Interviewer: What is the target, and where does the binder sit?

Designer: It is a putative adenylyltransferase from Effusibacillus consociatus, or possibly one domain of it. A 67-residue minibinder lies along an exposed strand and the largely nonpolar surface beside it. All structures and binding outcomes here are computed, not measured.

Interviewer: The target sequence is: MSVQNNRQSFLGESLDDVLENCLIGIVGLGGGGSQIVQQLAHIGFKHYVLYDYDEIEDTNLNRLVGATKLDVELRLSKMIIAVRLIRGLVPDAVITKVNRRWQEEPDYLKPCDIIFGCLDGYQNRAELEAYTRRSLIPYIDIGMDVKKVDNEPPRMSGQVMQAFRGFPV

The starting binder, our first baseline, is: MRIFMSPRLVVAKDNPNFDLAVALFDQTADSQENMPGTEVIPAKATATLKDGILVKDFSVEKKPKKN

Computed backbone of the complex, before any changes:
């Protein structure tokens, strides 16, 4: 019953098993991270490890999925907003909440099957990628960089891209 | 100022979650493209497989204006 059924079941039921068992790490719950959380919850993933230590600010409202003006007035953490978003779509989700920088508590990442990096800053993103490579964990970085190549100082400012739709620019 | 979106996938080809990671990367990259209120910058996907590790990148490609 075990080995042969497992092989046949893998071909016919793999998505549901993945959704029930896959542990997804999400590092950073800003504009990129909130979109990732929404998408994964819509797909139906149940198990999350979330890293973020920030509060929502007024400047986040136009990018942070699920955030409201009341959230800003109440100074809610981005973690609370992300958890609320997931639970609205997957009420029985299992969520490990790490309200620290991932560098301070990296061990929660070890059991993850896939890690999404949604951090600001080249150094933070490079460090996370290096960690996931050493740990042999699939890594998806969706981070946004503002590159001052031509005529701007090196201060970063974020803007979400739709580069893959082929709009004229 | 240039806004640079560089979605990036790094996964070993023999990882049991290889196909899932590729699928999730492609789906989440598409959703980033569709975010309202954003500027679109043309990008081209690149993929390399070296030493059993797939690196898939969407980098901005600077094409000549007419070619």

Would you expect the binder mutations V11→A/Q32→W to loosen its hold?

Designer: Yes, the predicted hold is far looser. Binder A11 still rests on target P138, with less bulk than valine. Position 32 goes from grazing target Q162 to lying against Q35 and I142, and binder A21 meets target I114 as the pose shifts. These added contacts don't explain the decline.

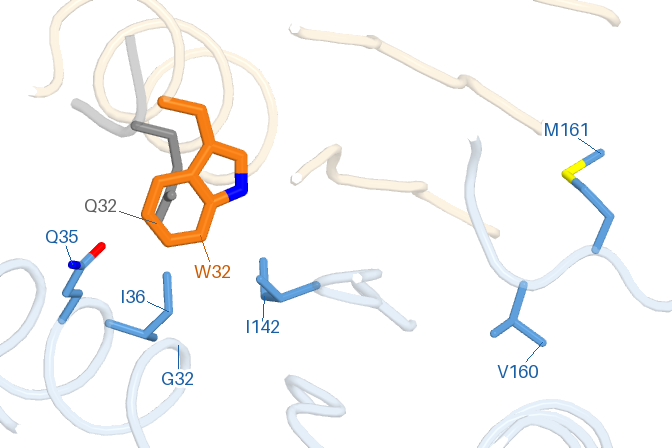
Q32→W near target Q35, I36 and I142, with the old side chain gray, the new one orange and target residues blue. These views use one predicted model apiece and draw its polar contacts as dashes; the text follows the consensus of the predictions, so the two can differ.

Interviewer: What is predicted for R2→W/V10→Y/E33→I?

Designer: Decline. Binder W2 lies against target V146, K148, P154 and R155 but loses arginine's backbone hydrogen bond to K147. Y10 keeps its contacts with target Y139 and R133, while position 33 stays marginal. Binder positions 8 and 10 both stop packing against target E129, so the bulky rings may unsettle the binder's first strand.

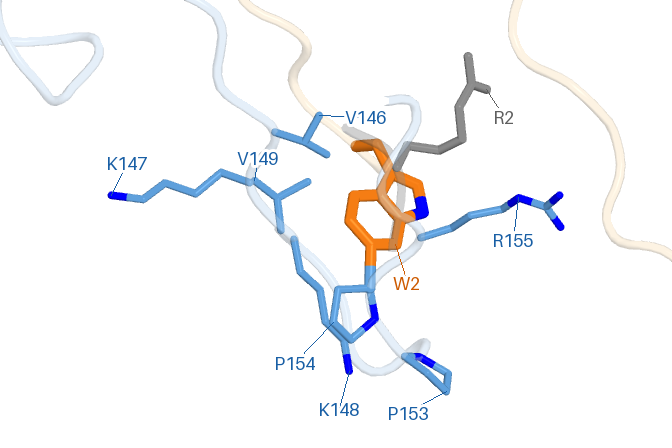
R2→W near target V146, K147 and P154, with the old binder overlaid on the new pose.

Interviewer: Does R8→E/T38→W/V55→N make a better binder?

Designer: No, a far worse one by prediction, with no reliable placement. In the baseline, binder R8 forms a salt bridge with target E129, T38 contacts target V160, and V55 skims target R133. Glutamate at 8 could repel E129, though the other mutations may contribute.

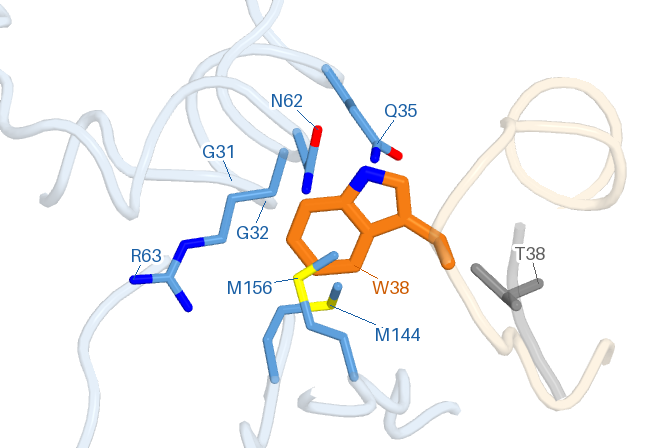
T38→W with target Q35, N62, R63 and M144.

Interviewer: Does R8→Y/M35→R weaken the interaction?

Designer: Yes, the modelled interaction weakens, and the binder sits differently. Y8 retains the backbone bond to target D141, hydrogen-bonds to E129 and adds packing on Y139 and F164, but cannot form a salt bridge. Position 35 trades a faint contact with target Q162 for others at M144 and D145. The lost charge pair may outweigh the extra packing.

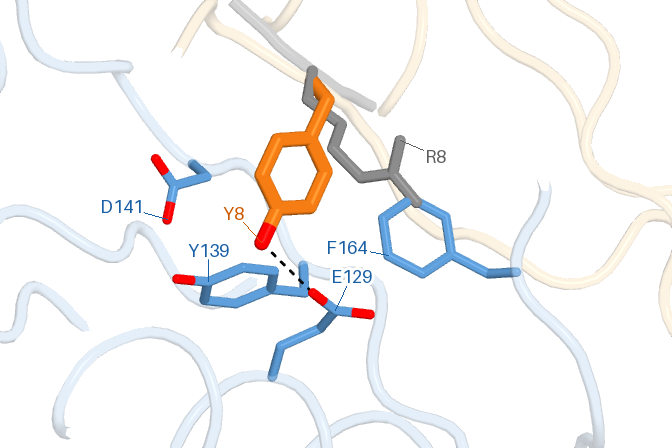
R8→Y among target E129, Y139, D141 and F164.

Interviewer: With S31→A/I41→L, does the binder become less sticky?

Designer: No, it is predicted to be about equally sticky. Position 31 loses its light touch on target Q39, and position 41 eases away from target M161. Neither contact seems essential in this baseline, which stays unchanged.

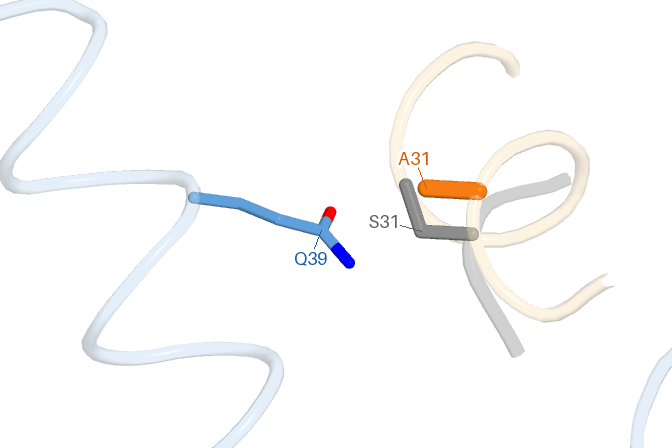
S31→A beside target Q39.

Interviewer: Is N15→F/Q27→V/E39→D worse at binding than the baseline?

Designer: Yes, far worse in the prediction, and its position is uncertain. Binder Q27 and E39 originally only brush the target, whereas loop residue N15 rests on target P138 and hydrogen-bonds to the L136 backbone. Phenylalanine's side chain cannot make that bond, a plausible cost.

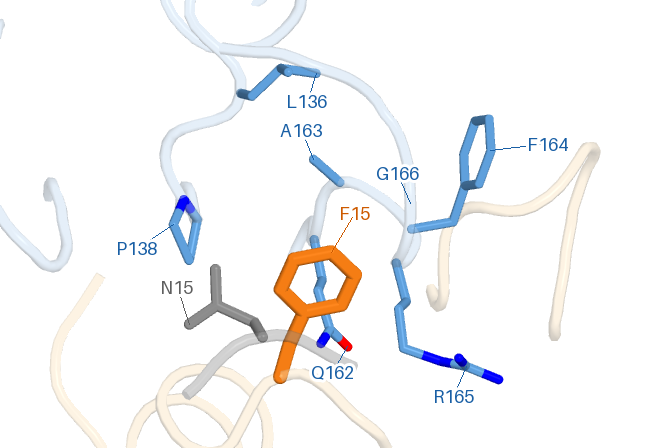
N15→F with target L136, P138 and F164.

Interviewer: Would you expect F25→W/Q32→S/V40→F to loosen the hold?

Designer: Yes, the computed hold loosens. In the binder's helix, W25 contacts target I140 as phenylalanine does. Positions 32 and 40 lose slight contacts with target Q162, while binder I53 gains one with target R133. No clear cause emerges.

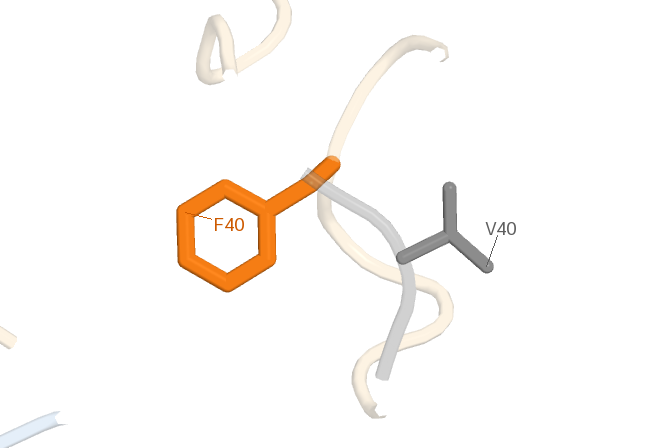
V40→F, with the old binder overlaid on the new pose and no target residue close enough to draw.

Interviewer: What change in binding is predicted for R2→E/E39→M?

Designer: None. Position 2 loses its backbone bond to target K147, and position 39 remains peripheral, now near target M156. Binder Q32 settles against target I142, perhaps compensating enough to leave things about level.

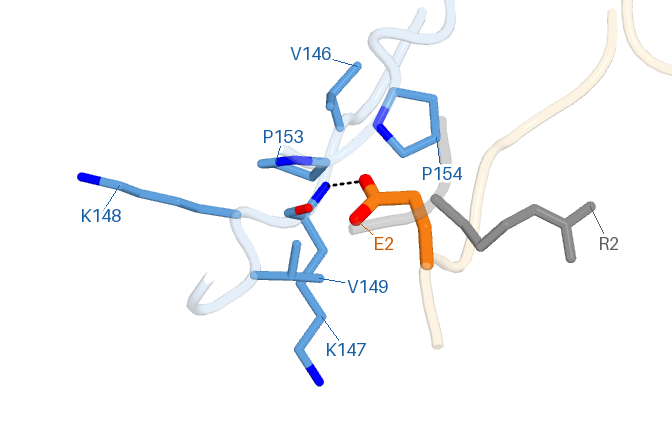
R2→E near target V146, K147 and V149, with the old binder overlaid on the new pose.

Interviewer: Does N17→V/E39→L/I41→L improve the binder?

Designer: No, predicted binding is far worse, without a dependable pose. In the baseline, binder N17 skirts target D113 and P138, E39 grazes the target around M161, and I41 sits against it. Earlier variants tolerate L41 and a nonpolar residue at 39, so suspicion falls on valine in the loop at 17, without proof.

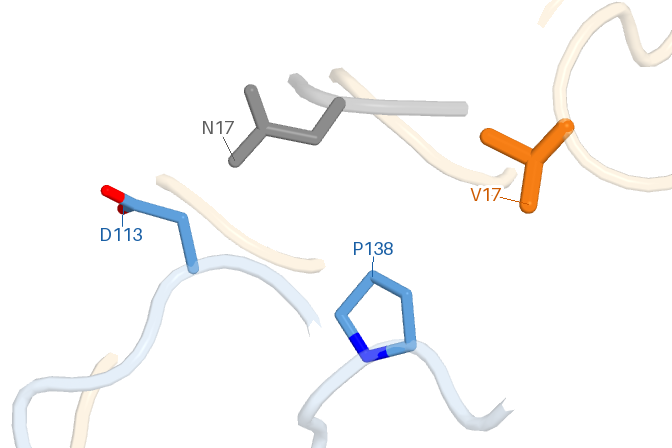
N17→V near target D113 and P138, with the variant overlaid on the earlier pose.

Interviewer: Does P7→A/D19→E/T28→I weaken the interaction?

Designer: No, the predicted interaction tightens, and this becomes the baseline. Binder I28 keeps threonine's contact with target I36 and adds F116, a nonpolar pair that should suit isoleucine. Position 7 leaves target F164 to graze D141 and I142, and removing proline may relax the strand. E19 just reaches target F10 and L11, while binder I3 loses target M144. No mutation can take sole credit.

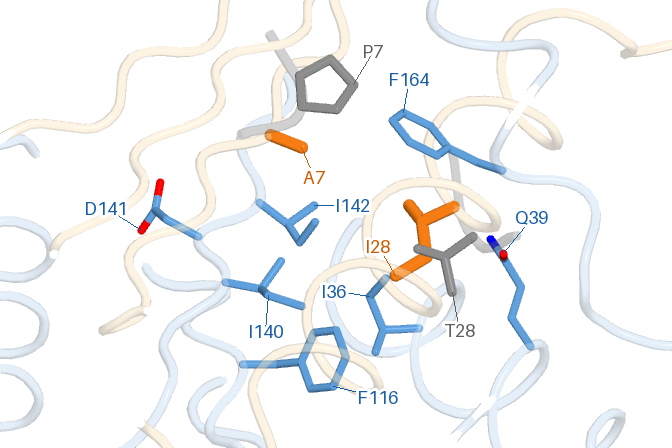
T28→I and P7→A with target I36, F116, D141 and I142.

Interviewer: Is the binder less sticky with F25→Y/Q27→E/E61→L?

Designer: No, its expected stickiness is about the same. Y25 stays against target I140, and position 61 loses a faint contact with target V149. Position 27 goes from skimming target Q39 and I43 to packing against V3 and bonding to its backbone, with no evident net gain.

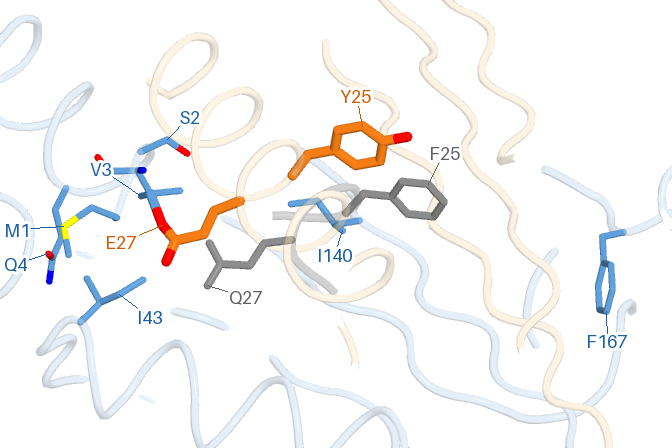
Q27→E and F25→Y with target V3, I43 and I140.

Interviewer: Does F4→M/L9→I/I53→N bind worse than the baseline?

Designer: Yes, it is predicted to. Position 4 keeps its backbone bond to target D145 but moves from V149 to K147 and F164. I9, like leucine, meets target I140, and N53 loses a light touch on target R133. These modest changes leave the cause unclear.

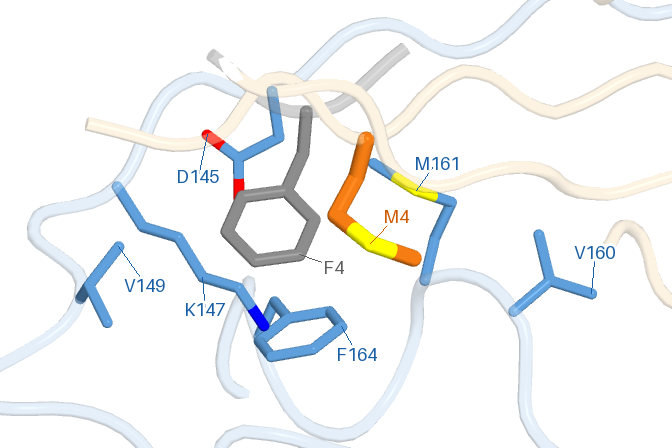
F4→M near target D145, K147, V149 and F164.

Interviewer: Would E19→D/Q27→S/E61→L loosen the hold?

Designer: No, the modelled hold is essentially unchanged. The shorter D19 still brushes target F10, though not L11. Positions 27 and 61 give up glancing contacts with target Q39, I43 and V149, suggesting that these contribute little.

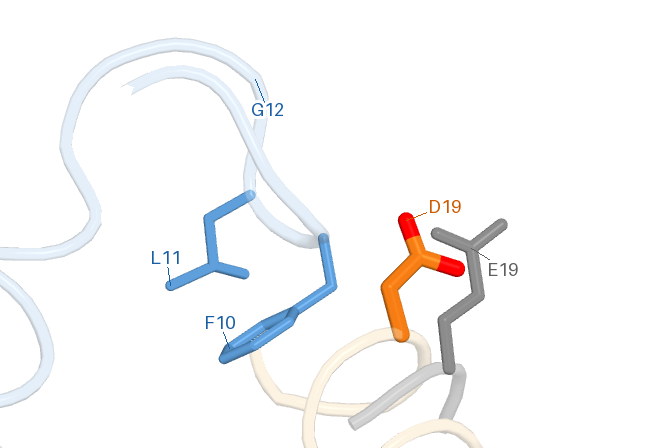
E19→D beside target F10, L11 and G12.

Interviewer: What verdict describes the prediction for R8→L/L9→A/A43→L?

Designer: Decline, a large one, with no trustworthy pose. Binder A43 has no lasting contact to lose. Leucine at 8, however, cannot form the salt bridge to target E129, and alanine at 9 removes most of the side chain covering target I140. Together they plausibly undermine the strand's grip.

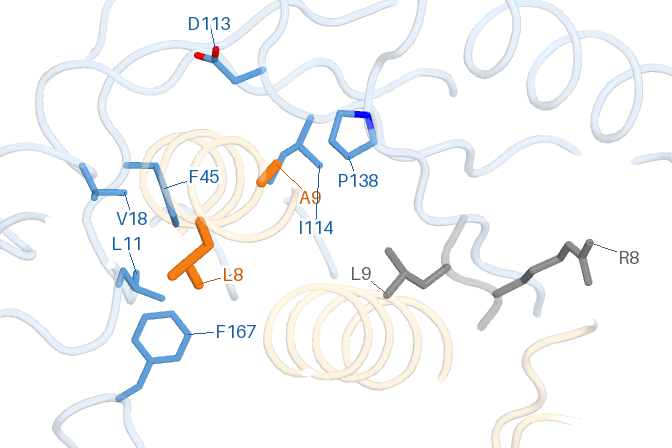
R8→L and L9→A with target F45, I114 and P138, the variant overlaid on the earlier pose.

Interviewer: Does F25→H/Q32→M make a better binder?

Designer: Yes, predicted binding improves, and both mutations join the baseline. Position 32 exchanges a hydrogen bond to target Q35 for packing against I142, which suits flexible, nonpolar methionine. H25 draws back from target I140, and binder S6 gains a hydrogen bond to the target's G143 backbone. The benefit may come from methionine, the shifted pose or both.

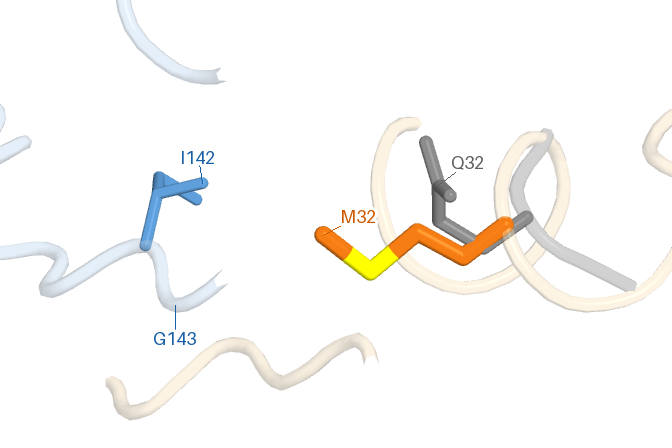
Q32→M beside target I142 and G143, with the old binder overlaid on the new pose.

Interviewer: Does M1→L/I28→T weaken the interaction?

Designer: Yes, the computed interaction is far weaker. Position 1 loses target V146 and V160, and position 28 loses target I36 and F116. Binder S6's added bond and V10's packing on target R133 also disappear. This fits a preference for isoleucine at 28, although M1 may matter too.

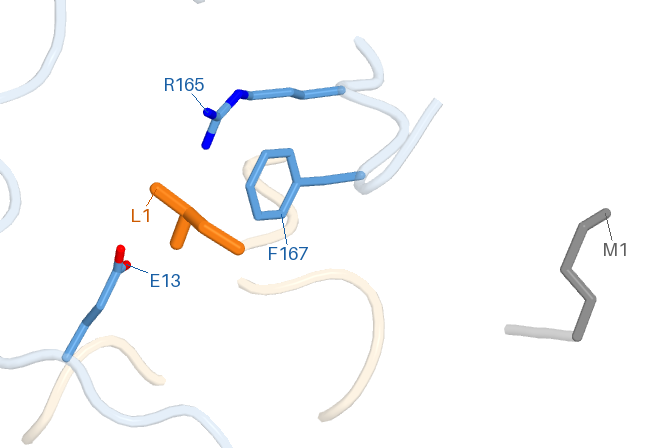
M1→L with target E13, R165 and F167, the old binder overlaid on the new pose.

Interviewer: Which design comes out best overall?

Designer: The one carrying P7→A/D19→E/F25→H/T28→I/Q32→M, predicted to bind far better than the start, with a confidently modelled interface.

Its sequence is: MRIFMSARLVVAKDNPNFELAVALHDQIADSMENMPGTEVIPAKATATLKDGILVKDFSVEKKPKKN

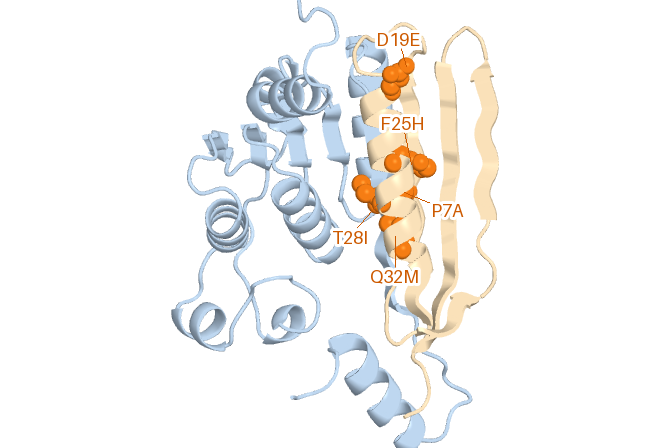
The final complex, with the target pale blue, the binder pale orange and side chains that differ from the start as orange spheres.

Interviewer: What does this target want from a binder?

Designer: The predictions favor a strand whose positions 2, 4, 6, 8 and 10 pair with the target backbone from K147 to Y139. They favor arginine at 8 opposite target E129, nonpolar side chains at 1 and 9 through 11, and asparagine at 15 bonding to target L136.

On the binder's helix, they favor leucines at 20 and 24 around target F45, isoleucine at 28 against target I36 and F116, and methionine at 32 against target I142. Binder positions 19, 27 and 61 appear more forgiving.

Since the mutations come in groups, the warnings are inferences: avoid removing the positive charge at 8, shrinking 9, 11 or 28, or putting nonpolar residues at 15 and 17, and don't assume that a bulky aromatic helps because it touches more of the target.